The target was a LuxR family transcriptional regulator from Filimonas.

Target sequence: MEKALRKQLIEEAKNKKSVMGVLSLKNTLTGKQYIEGSLNTDALVNRIRFSLKNGLLKNEALQKDWQELGESCFVFEVVHIVKRDEKLYTNYSKEIQKATTAVIAQQIISNGLLYNEL

Starting nanobody: QVQLQESGGGLVQAGGSLRLSCTYSGQTSSITAMGWFRQAPGKERETVATINFLDGSTQYADAVKGRFTISRDNAKDTVYLEMNSLKPEDTAVYYCASANLLSRSSERINWGQGTQVTVSS

All structures and binding outcomes here were computed predictions, not lab measurements.

Trial 1 changed the binder's Ala99 to Arg and Arg108 to Leu (numbered sequentially along the chain), and the prediction was a large loss in affinity. Both sat in CDR3, where Ala99 had rested against target Leu29 and Arg108 had made no lasting contact. The variant could not be placed reliably on the target. I suspect a long, charged arginine fitted poorly beside Leu29, but the mutations were not separated. The starting design remained the incumbent.

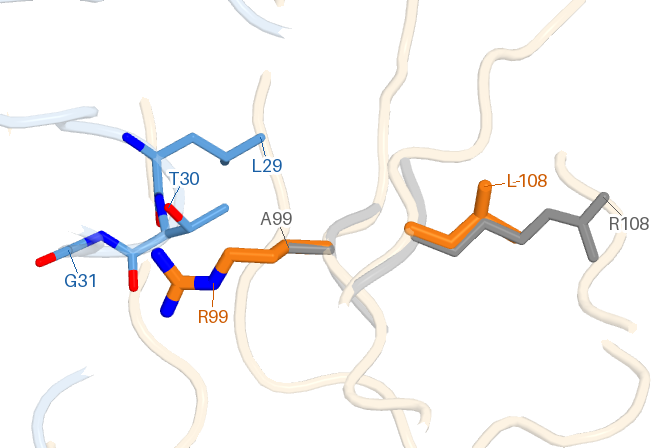
Ala99 to Arg and Arg108 to Leu, overlaid on the earlier pose, with old side chains in gray, new ones in orange, and target Leu29, Thr30 and Gly31 in blue. In every panel, a dashed line is a polar contact in that particular model; the text follows the consensus of the predictions, so the two can differ.

In trial 2, predicted affinity after Ala33 to Gly improved. This CDR1 alanine had leaned on target Leu29, which the glycine only grazed. Elsewhere, binder Thr47 settled against target Ser72 and Cys73, and binder Thr50 gained a hydrogen bond to target Thr28. Binder Glu44 no longer sat near the like-charged target Glu71, although binder Trp111 lost its packing against target Glu68. Removing a methyl group may have let the whole face seat better. This variant became the incumbent.

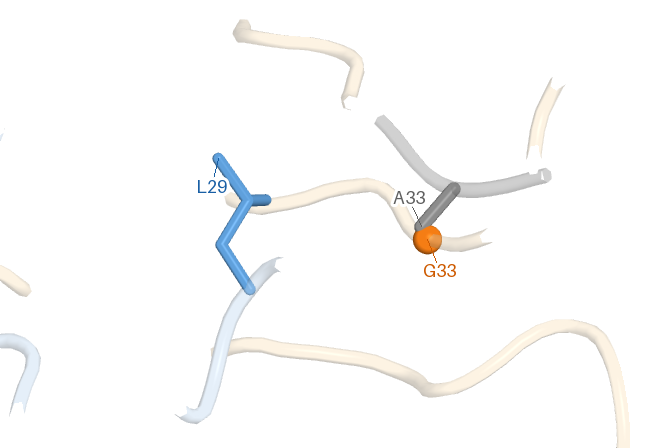
Ala33 to Gly, beside target Leu29.

Trial 3 swapped Gly35 to Ile and Ala99 to Pro, and the nanobody ended up a far weaker predicted binder. Gly35 in CDR1 had brushed target Leu29, while Ala99 had lain against target Leu29 and Thr30. No convincing complex emerged afterward. Crowding around Leu29 or proline's constraint on the backbone could each have been responsible. Neither mutation was kept.

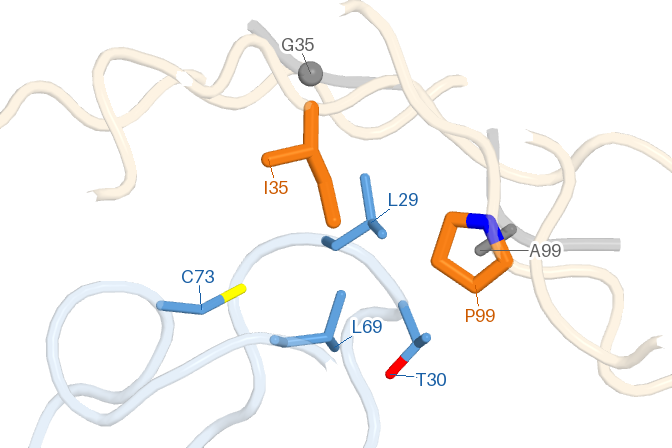
Gly35 to Ile and Ala99 to Pro, overlaid on the earlier pose, with target Leu29, Thr30, Leu69 and Cys73.

Trial 4 made Ala99 to Gly and Ser106 to Asn, a variant expected to bind more tightly than the incumbent. Gly99 only skimmed target Leu29 and Thr30, and position 106, also in CDR3, gave up its faint touch on target Lys32. Binder Thr32 took over from binder Leu101 against target Leu113, and binder Ser105 lost its backbone hydrogen bond to target Lys32. Extra room for Leu29 is a plausible explanation, though neither mutation can be credited alone. Both were carried forward.

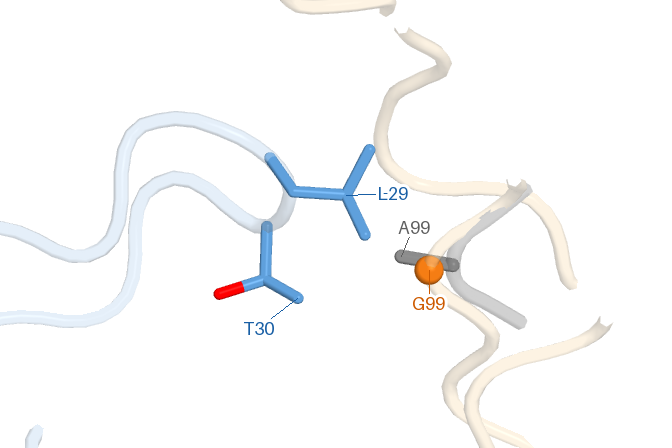
Ala99 to Gly, beside target Leu29 and Thr30.

I'd call trial 5, Gly33 to Leu with Gly99 to Leu, a heavy loser for predicted binding. Both glycines had lain close to target Leu29. With leucines there, the nanobody adopted a different pose, its Leu33 meeting target Thr101 and Ala105 and its Leu99 meeting target Ile104. I read those new contacts as a sign that the original site had no space for the added bulk. The incumbent stood.

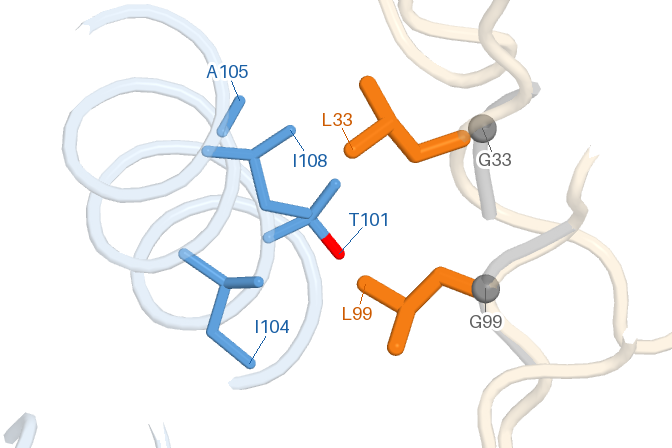
Gly33 to Leu and Gly99 to Leu, with the old binder overlaid on the new pose, near target Thr101, Ile104, Ala105 and Ile108.

Trial 6, Glu107 to Phe, showed a loss in affinity when modelled against the target. This CDR3 glutamate had lain along target Lys32 and formed a salt bridge with it, while also sitting near the negatively charged target Asp65. Phenylalanine instead contacted target Thr30, Lys32 and Leu113. Touching more residues did not help, perhaps because a rigid aromatic ring was too large for the spot. Glu107 was retained.

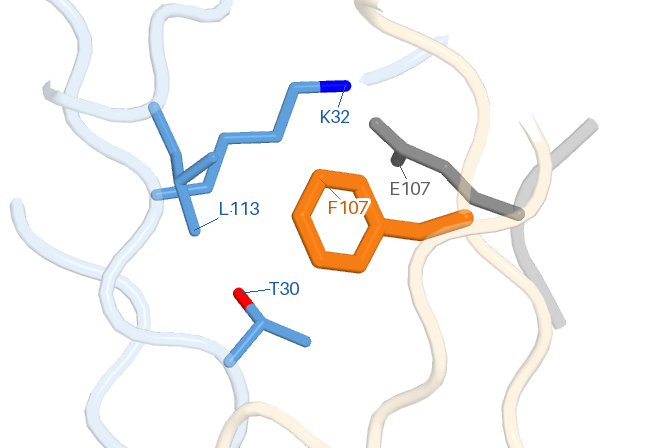
Glu107 to Phe, with target Thr30, Lys32 and Leu113.

In trial 7, computed affinity after Gly33 to Phe fell sharply. Glycine's light touch on target Leu29 gave way to a complex with no dependable arrangement. As a single mutation, this showed that a large side chain at binder position 33 was enough to spoil the prediction, probably by taking space that Leu29 needed. The incumbent kept its glycine.

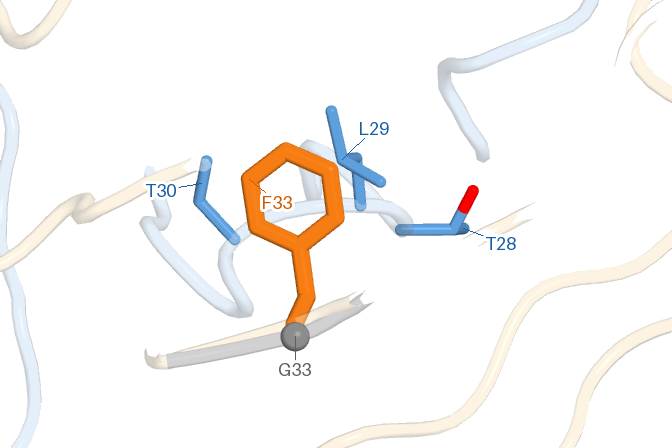
Gly33 to Phe, overlaid on the earlier pose, with target Thr28, Leu29 and Thr30.

Trial 8 swapped Gly99 to Ile, which left a much weaker binder in the prediction. Gly99 had sat just within reach of target Leu29 and Thr30, and with isoleucine the docking became uncertain. Pairing isoleucine with a leucine sounds attractive, but hydrophobic contact only pays if there is room, and here there apparently was too little. The mutation was dropped.

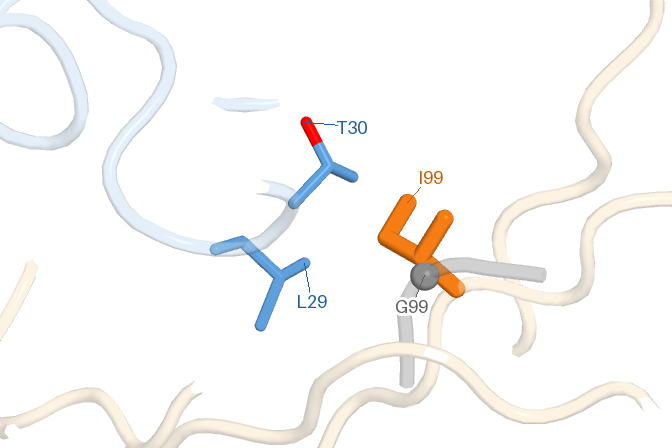
Gly99 to Ile, beside target Leu29 and Thr30.

Trial 9 combined Gly33 to Ile with Ile109 to Val, and one would expect this variant to bind far more weakly than the incumbent. Ile109 in CDR3 had bridged target Leu29, Glu68 and Leu69, with Gly33 also bordering Leu29. No trustworthy pose remained. Bulk at 33 could explain this, given trial 7, so the cost of shortening Ile109 stayed unknown. Both mutations were discarded.

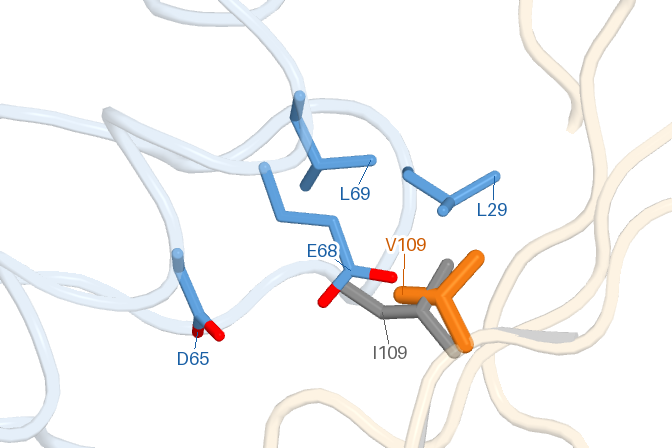
Ile109 to Val, overlaid on the earlier pose, with target Leu29, Asp65, Glu68 and Leu69.

I'd call trial 10, Glu107 to Ser, neutral for predicted binding. Serine hardly reached target Lys32 and Asp65, so both the salt bridge and the nearby like charge went away. Meanwhile, binder Ala97 met target Leu29, binder Leu101 returned to target Leu113, and binder Ser105 recovered its backbone hydrogen bond to target Lys32. The salt bridge seemed dispensable, possibly because repulsion from Asp65 had offset it or the new contacts compensated. The incumbent was unchanged.

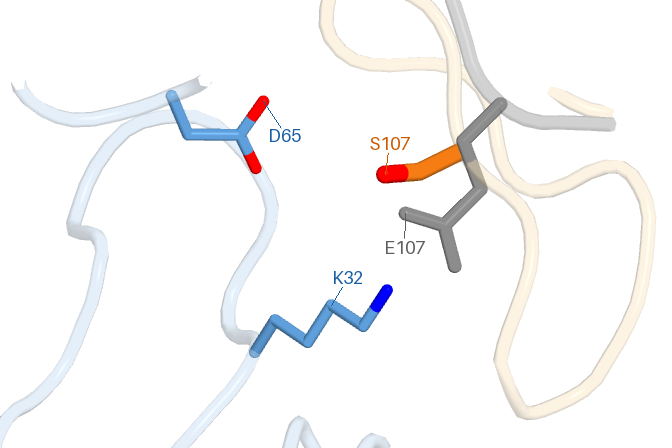
Glu107 to Ser, with target Lys32 and Asp65.

Trial 11, Glu107 to Val, gave a computed gain in affinity. Valine gave up the charge interactions and nestled against target Thr30 and Lys32. Binder Phe37 and Ala97 both gained contact with target Leu29, and the backbone hydrogen bond from binder Ser105 to target Lys32 returned. A compact nonpolar group probably suited the threonine's methyl and the lysine's hydrocarbon stem, offering more contact than serine without phenylalanine's bulk. Val107 joined the incumbent.

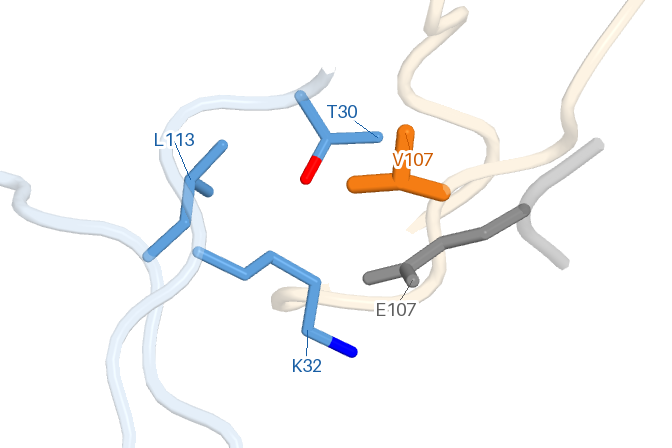
Glu107 to Val, with target Thr30, Lys32 and Leu113.

In trial 12, modelled affinity after Ser98 to Asp was reduced. This CDR3 position had only glancing contact with target Leu29 both before and after, so the contacts did not explain the result. A charge near a nonpolar patch might have been costly, but that is a guess. Ser98 stayed.

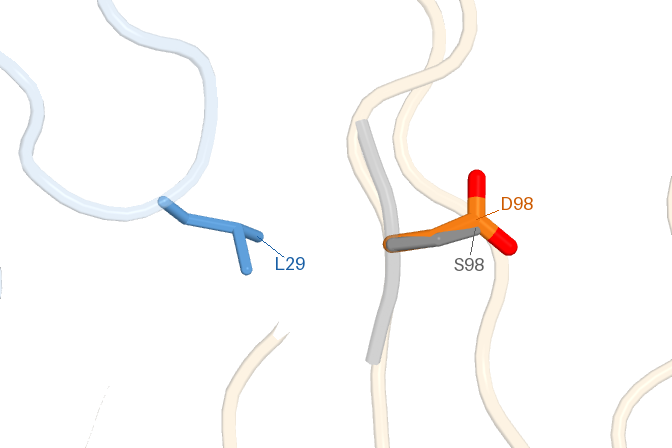
Ser98 to Asp, beside target Leu29.

Trial 13 swapped Thr50 to Ser in CDR2, and the nanobody came out a weaker predicted binder. Threonine had hydrogen bonded to both the backbone and side chain of target Thr28, while resting against that residue and target Leu29. Serine kept only the bond to the backbone. Packing also lapsed between binder Gln59 and target Val75, and between binder Val107 and target Lys32. Threonine's methyl likely both filled space and oriented the hydroxyl. The incumbent held.

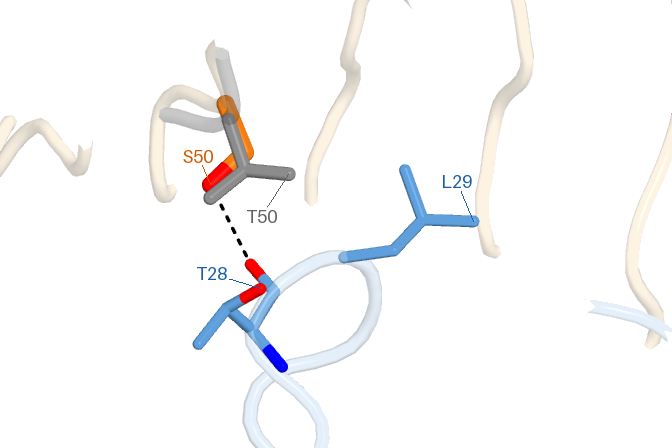
Thr50 to Ser, with target Thr28 and Leu29.

Trial 14 paired Met34 to Ile with Ile109 to Met, a variant expected to bind much more weakly than the incumbent. Met34 in CDR1 had scarcely met target Leu29, whereas Ile109 had fitted against target Leu29, Glu68 and Leu69. The variant found no well-defined placement. Either a disturbed nanobody core, where residue 34 usually points, or a poorer shape at 109 could account for that. Neither mutation was adopted.

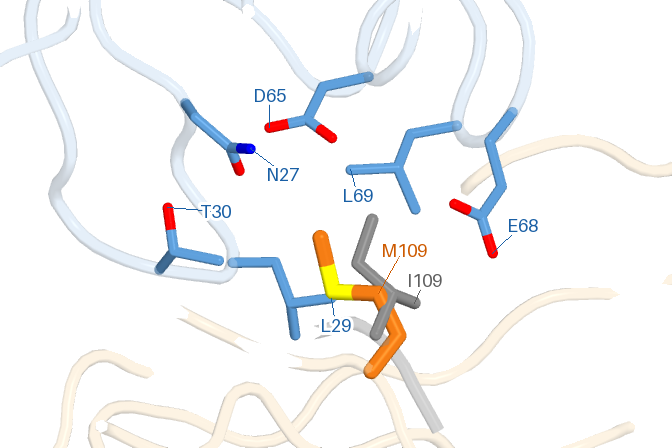
Ile109 to Met, with target Asn27, Leu29, Thr30, Asp65, Glu68 and Leu69.

I'd call trial 15, Asn52 to Ile, about even for predicted binding. The CDR2 asparagine had lightly touched target Lys26 and Gly31, and isoleucine made fuller contact with target Thr30 and Gly31. The position seemed to tolerate a hydrophobic side chain without rewarding it, and the incumbent kept Asn52.

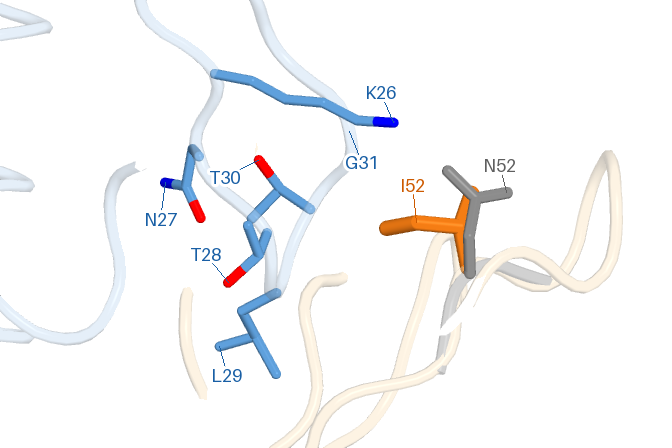
Asn52 to Ile, beside the target stretch from Lys26 to Gly31.

In trial 16, predicted affinity after Thr50 to Ile dropped. Isoleucine still lay against target Thr28 and Leu29 but could not make threonine's hydrogen bonds. Binder Trp111 regained packing with target Glu68, while binder Thr32, Thr47 and Gln59 lost theirs with target Leu113, Cys73 and Val75, respectively. Together with the serine result, this suggested that position 50 needed both the hydroxyl and the methyl. Thr50 remained.

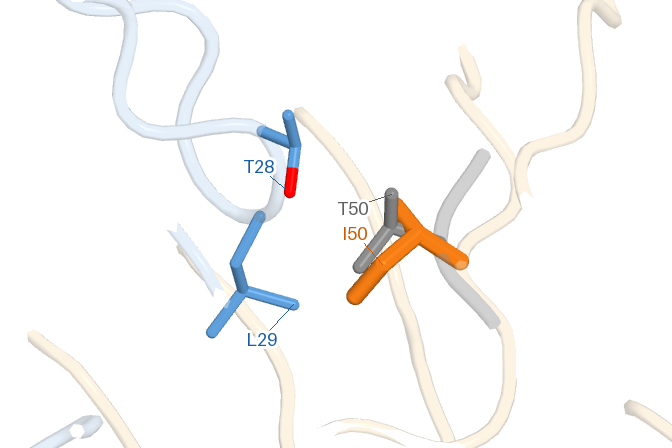
Thr50 to Ile, with target Thr28 and Leu29.

Trial 17, Val107 to Tyr, produced a large computed loss in affinity. Tyrosine kept contact with target Thr30 but traded target Lys32 for Leu113. Binder Ser105 lost its hydrogen bonds to target Lys32 and Leu114, and binder Gln59 came off target Val75. As with phenylalanine, an aromatic ring seemed too big, here perhaps displacing the neighbouring part of CDR3. The incumbent kept Val107.

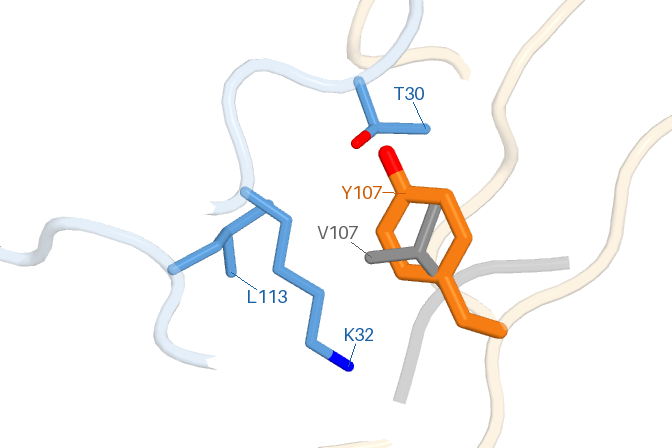
Val107 to Tyr, with target Thr30, Lys32 and Leu113.

The best design overall came from trial 11 and carried Ala33 to Gly, Ala99 to Gly, Ser106 to Asn and Glu107 to Val. It was predicted to bind far better than the start, with a confidently modelled interface.

Final nanobody: QVQLQESGGGLVQAGGSLRLSCTYSGQTSSITGMGWFRQAPGKERETVATINFLDGSTQYADAVKGRFTISRDNAKDTVYLEMNSLKPEDTAVYYCASGNLLSRSNVRINWGQGTQVTVSS

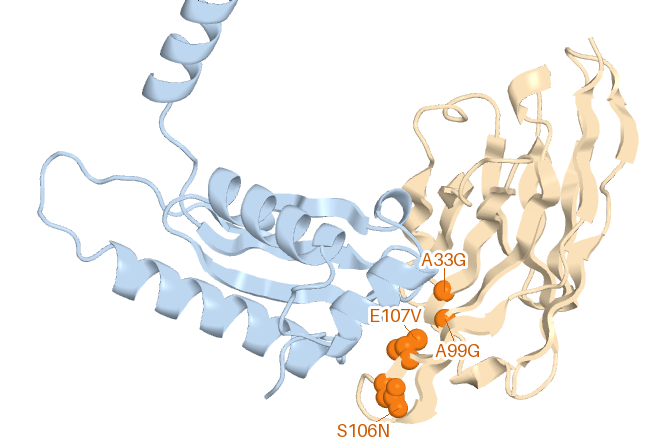
The whole final complex, with the target in pale blue, the binder in pale orange, and side chains that differ from the start as orange spheres.

The predictions favored a binder that left room for target Leu29 and surrounded it with nonpolar contacts. That meant glycine at binder position 33 and probably at 99, with Phe37, Ala97 and Ile109 supplying the packing. Position 50 did best as threonine, which both hydrogen bonded to target Thr28 and fitted against it. Position 107 did best as a compact hydrophobic valine against target Thr30 and Lys32.

On the target's helical side, binder Phe37, Ile109 and Trp111 covered target Leu69, while binder Arg45, Thr47 and Trp111 provided hydrogen bonds across target Glu68, Ser72 and Cys73. Binder Thr32, Gln59 and Ser105 completed the interface. None of these was mutated alone, so the case for keeping them rests on their modelled contacts.

The predictions argued against bulky side chains at binder positions 33 and 99, aromatic rings at 107, aspartate at 98, and giving up either the hydroxyl or the methyl of Thr50.